Q: The target is a PIN domain-containing protein from Candidatus Gottesmanbacteria, possibly just one domain of it, and the binder is an 81-residue minibinder.

Target: MALYVLDSFALLAFLQKESGSGRVNDLLEKARKKQATVLFSEISLGEVYYILIRALGLEEANVMLAHILALPMTMTPVVRDSVLMAAQYKARGAISYADCFVVALAVAEHATVVTGDREFTAFEKDVDILWIDAP

Starting design: MSEAKELLEKHYDNGYSSPNAAVSFFFDYIAERRKENGDGDDDSSSSVSLSSLSPEDRKLYIEFLSENVKEIQKEEEEEEQ

This is the structural model for those sequences.
Amino acid sequence: MALYVLDSFALLAFLQKESGSGRVNDLLEKARKKQATVLFSEISLGEVYYILIRALGLEEANVMLAHILALPMTMTPVVRDSVLMAAQYKARGAISYADCFVVALAVAEHATVVTGDREFTAFEKDVDILWIDAP
Amino acid sequence: MSEAKELLEKHYDNGYSSPNAAVSFFFDYIAERRKENGDGDDDSSSSVSLSSLSPEDRKLYIEFLSENVKEIQKEEEEEEQ
């Protein structure tokens, strides 16, 4: 069974129907049918949440949060080992700390990162990447 | 019955009641409604996104998702019993 990790970019593209939304929806549909597993870090959940609060306000962001939590994804809790692994990736360069948690999770689970954030090109040798908005 | 609840019933009638399918369903609904109303923006601007929704349609989106979450939670509670 294929394992995927969505980053915050991919989930926001899906929720907002932006470029790449269709590929994210296809993966979520496979996960609903038990044909794939889609992982999502709780760090990425927090990132999506604060972005939605800024865009929509707290009340509407809470509706979106409830919807996100109902999606066919497996939420990955943050533990010390994942924090320390993400910190090692953060020390390598100017990628965001939240993205380092995505990479750390994908490496630990042998999963493919699903994103449209081109900053992930820095990790192409560490993880497989599925680009949601590739031509 | 509210417009959001009517849309939710139509979504379930299409055989896809999953939370992820609801997003595609809503935006397809808005796109079709815009074509039926003869809006000047035609097929060349092919996608409808959250940023392109009117304030009223954004409110409808949030209400639709809220109703869908309530229905999913209701189903989960019934299964646990």

How does the binder sit?

A: All structures and outcomes here are computer predictions, not measurements. The binder's second helix rests Asn20 and Val23 against target Phe14, and Phe27 against target Lys17. Its third helix lays Ile62, Leu65, Ser66 and Val69 along the target helix running from Glu60 to His67. In a loop between them, binder Leu50 makes a backbone-to-backbone hydrogen bond with target Gln16.

Q: What do the binder substitutions Asn20→Val + Ser66→Arg + Asn68→Gln do?

A: This variant is predicted to bind better and becomes the current lead. Val20 gives up asparagine's hydrogen bonds to target Asn25 and Glu29 but packs against target Phe14, Leu28, Glu29 and Pro72, a largely nonpolar patch that plausibly suits it. Binder Tyr16 gains hydrogen bonds to target Glu29 and Arg32. Arg66 touches target Val63 as serine did, and Gln68 makes no lasting contact. No single substitution can take the credit.

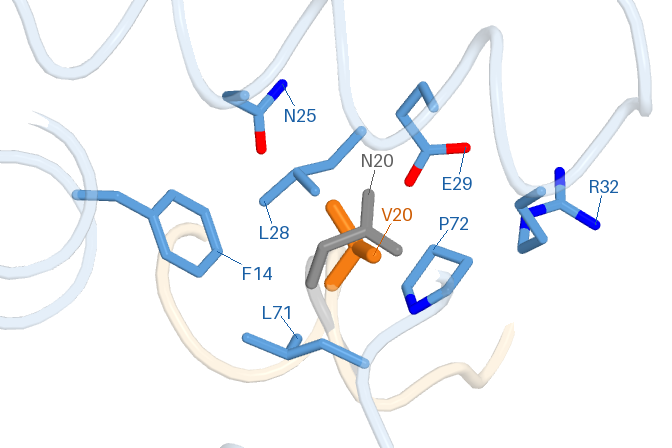
Asn20→Val near target Phe14, Leu28, Glu29 and Pro72, with the old side chain gray, the new one orange and target residues blue. The close-ups each come from a single predicted structure, whose polar contacts are dashed; the description keeps to bonds found in a majority of the models.

Q: What about Val20→Tyr + Val23→Asn + Ile62→Thr?

A: Predicted affinity decreases sharply, and no reliable binding arrangement emerges. Tyrosine may be too bulky for Val20's place, while the other two substitutions put polar groups where nonpolar ones met target Phe14, Val63 and Met64.

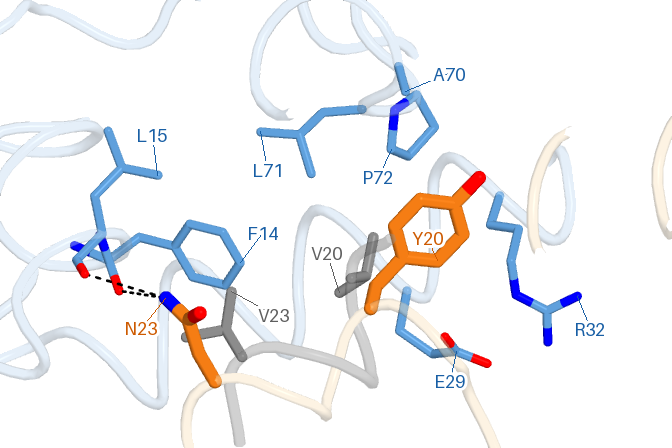
Val20→Tyr and Val23→Asn near target Phe14, Glu29 and Pro72.

Q: And Val48→Ile + Ser49→Pro + Ser51→Ala?

A: Predicted affinity is about the same, so the current lead stays. Position 48 only grazes target Lys17 either way, Pro49 loosens the contact with that lysine, and Ala51 loses a hydrogen bond to target Glu18. Binder Tyr16 also loses its bond to target Arg32. These polar contacts appear dispensable.

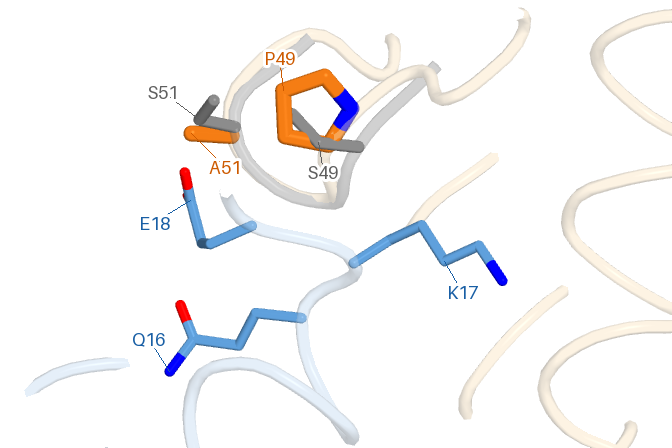
Ser49→Pro and Ser51→Ala beside target Gln16, Lys17 and Glu18.

Q: How does Val20→Ala + Ala21→Ser + Phe27→Glu fare?

A: It is predicted to bind far worse, with no dependable placement on the target. Alanine would fill less of the patch around target Phe14. Glutamate might seem a good partner for target Lys17, but it removes the ring that lay against that side chain. Ala21 had little contact to lose.

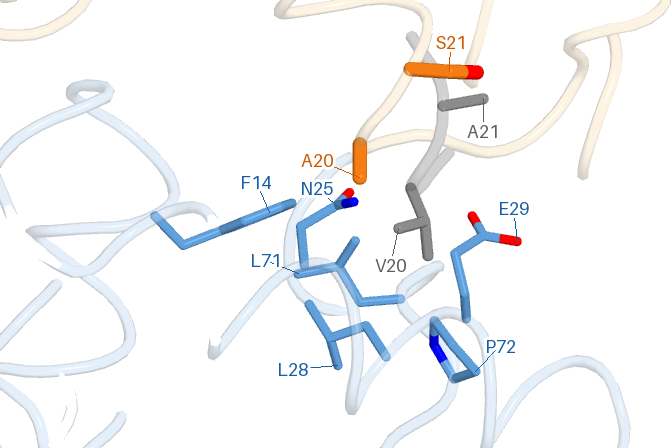
Val20→Ala and Ala21→Ser near target Phe14, Leu28 and Glu29.

Q: What happens with Val20→Ala + Ala21→Lys + Phe27→Leu + Ile62→Val?

A: Predicted affinity falls steeply, and the docking is again uncertain. The side chains at 20, 27 and 62 stay nonpolar but all shrink, which may leave too little packing. Both Ala20 variants also replace Phe27, so those effects cannot be separated.

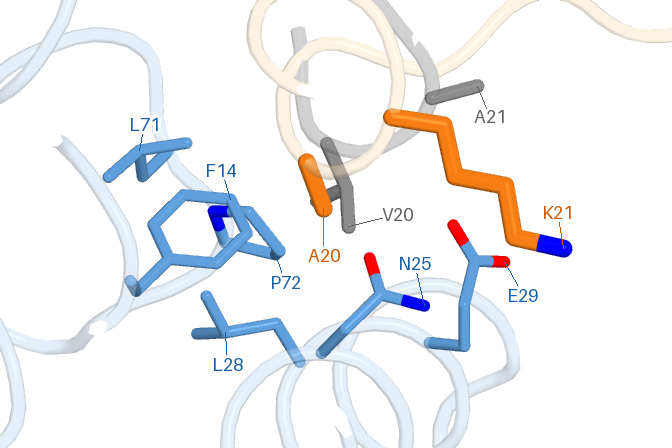
Val20→Ala and Ala21→Lys near target Phe14, Asn25 and Glu29.

Q: And Leu50→Glu + Ser51→Arg + Arg66→Ala?

A: Predicted binding is essentially unchanged. Glu50 keeps the backbone bond to target Gln16 but sits near the like charge of target Glu18, while Arg51 forms a salt bridge with that glutamate, so the two may offset each other. Ala66 still touches target Val63, suggesting arginine's length is unnecessary.

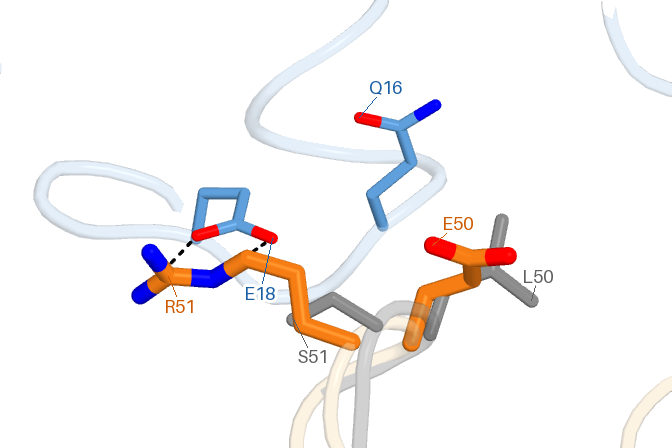
Leu50→Glu and Ser51→Arg beside target Gln16 and Glu18.

Q: What does Tyr16→Gln + Val48→Pro + Ile62→Gln + Arg66→Phe do?

A: The variant is predicted to bind much worse. Gln62 retains contact with target Glu60 but loses Val63 and Met64, and Phe66 hardly reaches target Val63, so the third helix probably loses its nonpolar grip. Binder position 16 lets go of target Glu29 and Arg32, while Pro48 remains peripheral.

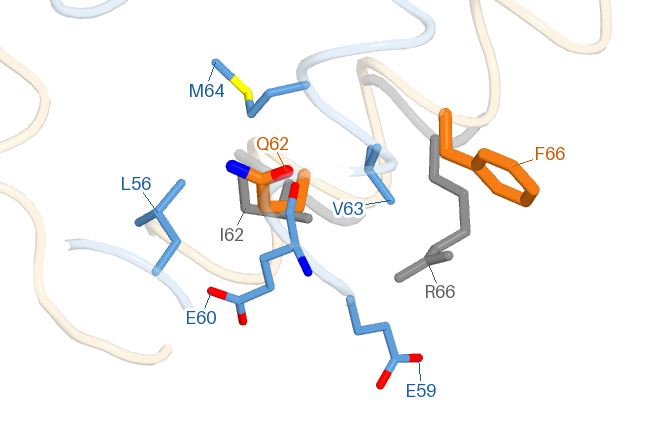
Ile62→Gln and Arg66→Phe facing target Glu60, Val63 and Met64.

Q: How about Tyr16→Met + Ile62→Val + Arg66→Lys?

A: Predicted affinity holds roughly level. Met16 also loses tyrosine's contacts, so these seem nonessential. Val62 gives up target Met64, but both it and Lys66 pack against target Val63. This hints that the previous variant suffered mainly at positions 62 and 66.

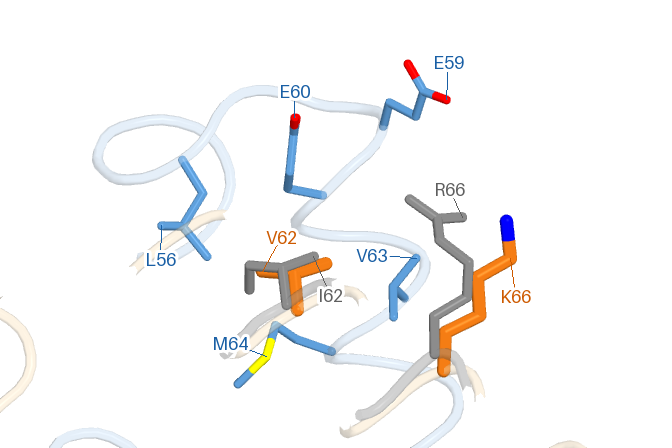
Ile62→Val and Arg66→Lys facing target Glu60, Val63 and Met64.

Q: And Ser49→Ala + Leu65→Phe + Arg66→Gly + Val69→Leu?

A: This one is predicted to bind worse. Phe65 keeps leucine's partners, but Ala49 loses target Lys17, Gly66 scarcely meets target Val63, and Leu69 loses target His67. Glycine may also weaken the helix. Binder Tyr16 disengages, and gains elsewhere, including a salt bridge from binder Asp28 to target Lys17, apparently do not compensate.

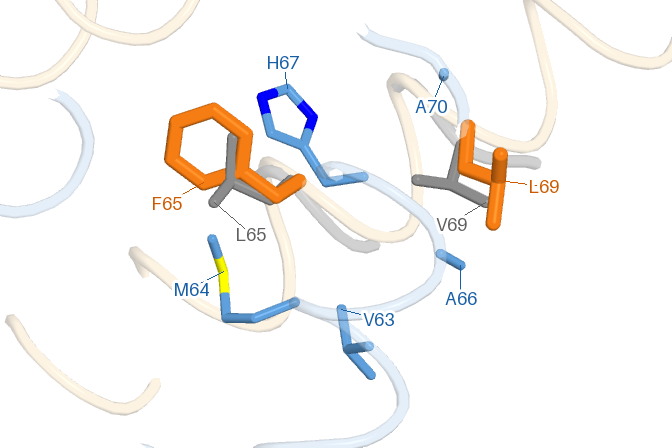
Leu65→Phe and Val69→Leu along target Met64, Ala66 and His67.

Q: What comes of Phe27→Asn + Tyr61→Met + Leu65→Tyr + Val69→Tyr?

A: Predicted affinity drops a long way, leaving no trustworthy model of the complex. Methionine cannot reproduce binder Tyr61's hydrogen bond to the backbone of target Leu15, and Asn27 removes the ring beside target Lys17. Two new tyrosines may also crowd the target helix around His67.

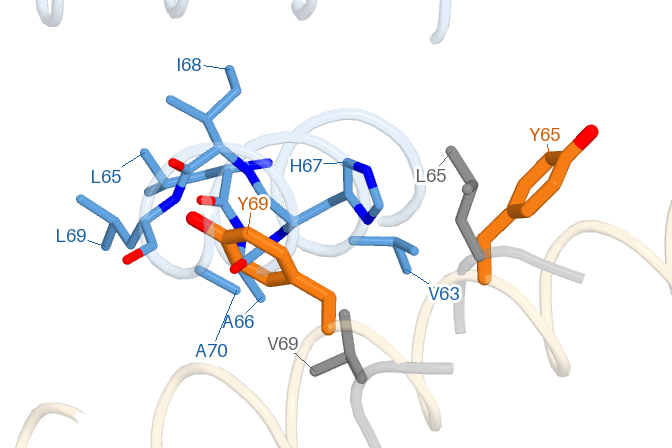
Leu65→Tyr and Val69→Tyr, overlaid on the current lead's pose, near target Val63, Ala66 and His67.

Q: And Phe27→Asn + Tyr61→Ile + Leu65→Phe + Val69→Pro?

A: It too is predicted to bind far worse and cannot be placed with confidence. The same ring and hydroxyl are gone, and proline, lacking a backbone NH, probably disrupts the third helix where it meets target Ala66 and His67.

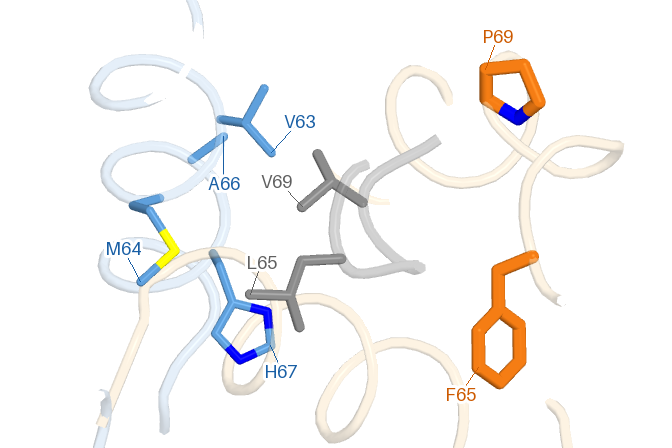
Leu65→Phe and Val69→Pro, overlaid on the current lead's pose, near target Met64, Ala66 and His67.

Q: What about Pro19→Val + Val20→Leu + Leu65→Glu?

A: A large decrease in affinity is predicted, with no convincing bound position. Binder Pro19 packed against target Ala70 and hydrogen-bonded through its backbone to target His67, and valine may reshape that loop. Leu20 could overfill its site, and Glu65 brings a charge against target Met64.

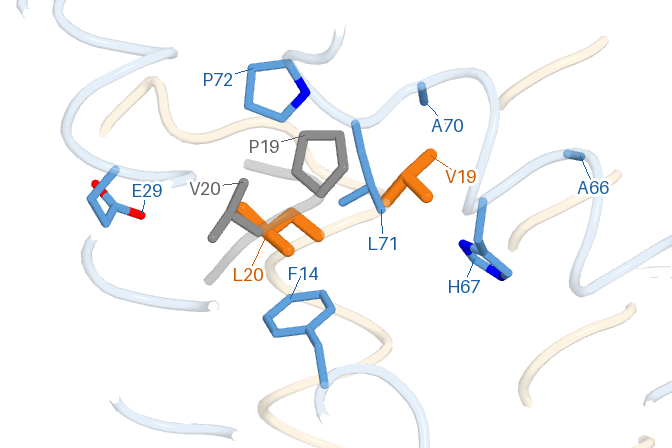
Val20→Leu and Pro19→Val near target Phe14, His67, Ala70 and Pro72.

Q: How does Ala21→Asp + Ser51→Arg + Tyr61→Phe + Leu65→Tyr turn out?

A: Predicted binding is much worse. Asp21 puts a negative charge near target Glu29, and binder Tyr16 loses its contacts there. Phe61 touches target Met64 but lacks the hydroxyl that bonded to target Leu15. Repulsion and that missing bond plausibly outweigh Arg51's salt bridge to target Glu18. Tyr65 keeps leucine's partners.

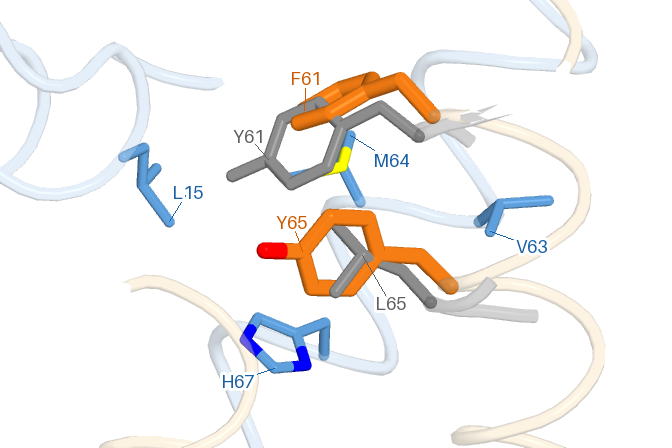
Leu65→Tyr and Tyr61→Phe near target Leu15, Met64 and His67.

Q: And Ser24→Leu + Ser49→Ala + Ile62→Leu?

A: Predicted affinity decreases. Position 24 stays marginal, and Ala49 keeps its contact with target Lys17 this time. The clearest difference is that Leu62 loses target Val63, which isoleucine and valine both reach, so branching near the backbone may matter.

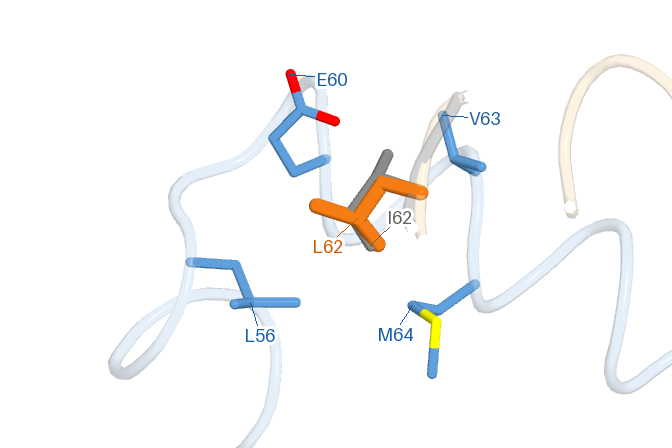
Ile62→Leu facing target Glu60, Val63 and Met64.

Q: What does Glu6→Lys + Ser49→Thr + Leu50→Phe + Lys59→His do?

A: The variant is predicted to bind better and takes over as the current lead. Thr49 packs against target Glu18 as well as Lys17. Phe50 preserves the backbone bond to target Gln16 and extends to target Leu56, adding nonpolar contact. Lys6 has no stable contact and His59 only brushes target Glu60, so the loop pair is the likeliest source of the gain.

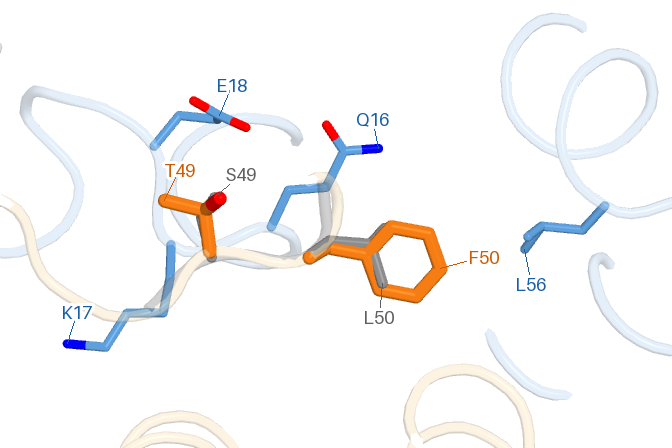
Ser49→Thr and Leu50→Phe beside target Gln16, Lys17, Glu18 and Leu56.

Q: And Asp43→Glu + His59→Lys + Val69→Thr + Glu71→Gln?

A: Predicted affinity barely moves, and the current lead stands. Positions 43 and 71 make no persistent contact, and Thr69 sits more loosely against target Ala66 and His67. Restoring Lys59 at no apparent cost suggests histidine contributed little.

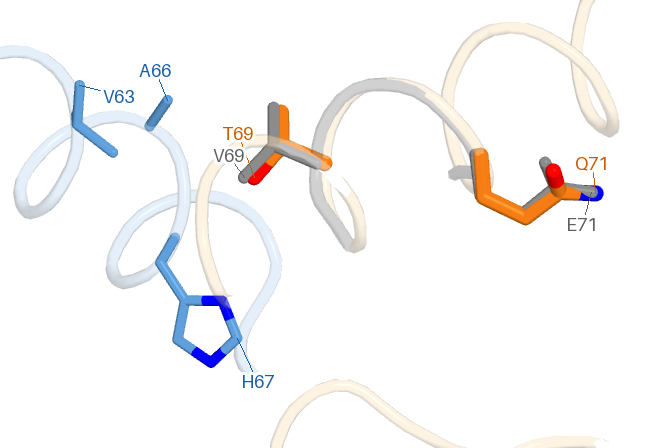
Val69→Thr and Glu71→Gln, shown with target Val63, Ala66 and His67.

Q: Which design is best overall?

A: The one carrying Glu6→Lys + Asn20→Val + Ser49→Thr + Leu50→Phe + Lys59→His + Ser66→Arg + Asn68→Gln. It is predicted to bind far better than the start, with a confidently modelled interface.

Final design: MSEAKKLLEKHYDNGYSSPVAAVSFFFDYIAERRKENGDGDDDSSSSVTFSSLSPEDRHLYIEFLREQVKEIQKEEEEEEQ

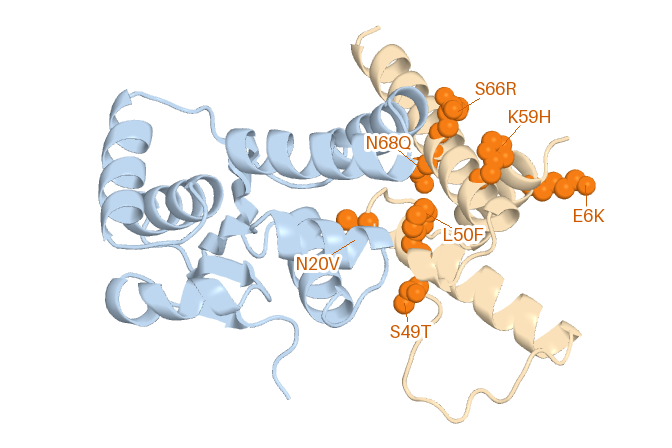
The final complex, with the target pale blue, the binder pale orange and side chains that differ from the start as orange spheres.

Q: What does this target want from a binder?

A: The predictions favor well-fitted nonpolar packing around a few hydrogen bonds, though substitutions came in groups, so each preference is an inference. On the binder, they favor valines at 20 and 23 against target Phe14, Pro19 beside target His67 and Ala70, and Phe27 against target Lys17. The loop does best with Thr49 and with Phe50 reaching target Leu56 while keeping its backbone bond to target Gln16.

In the binder's third helix, they favor Tyr61 for its bond to target Leu15, isoleucine or valine at 62 against target Val63, and Leu65 and Val69 along target His67. Position 66 accepts arginine, lysine or alanine, and extra salt bridges show no clear benefit. The predictions argue against resizing Val20, replacing Phe27 or Tyr61, polar residues at 62, an acid near target Glu29, and glycine or proline in the third helix.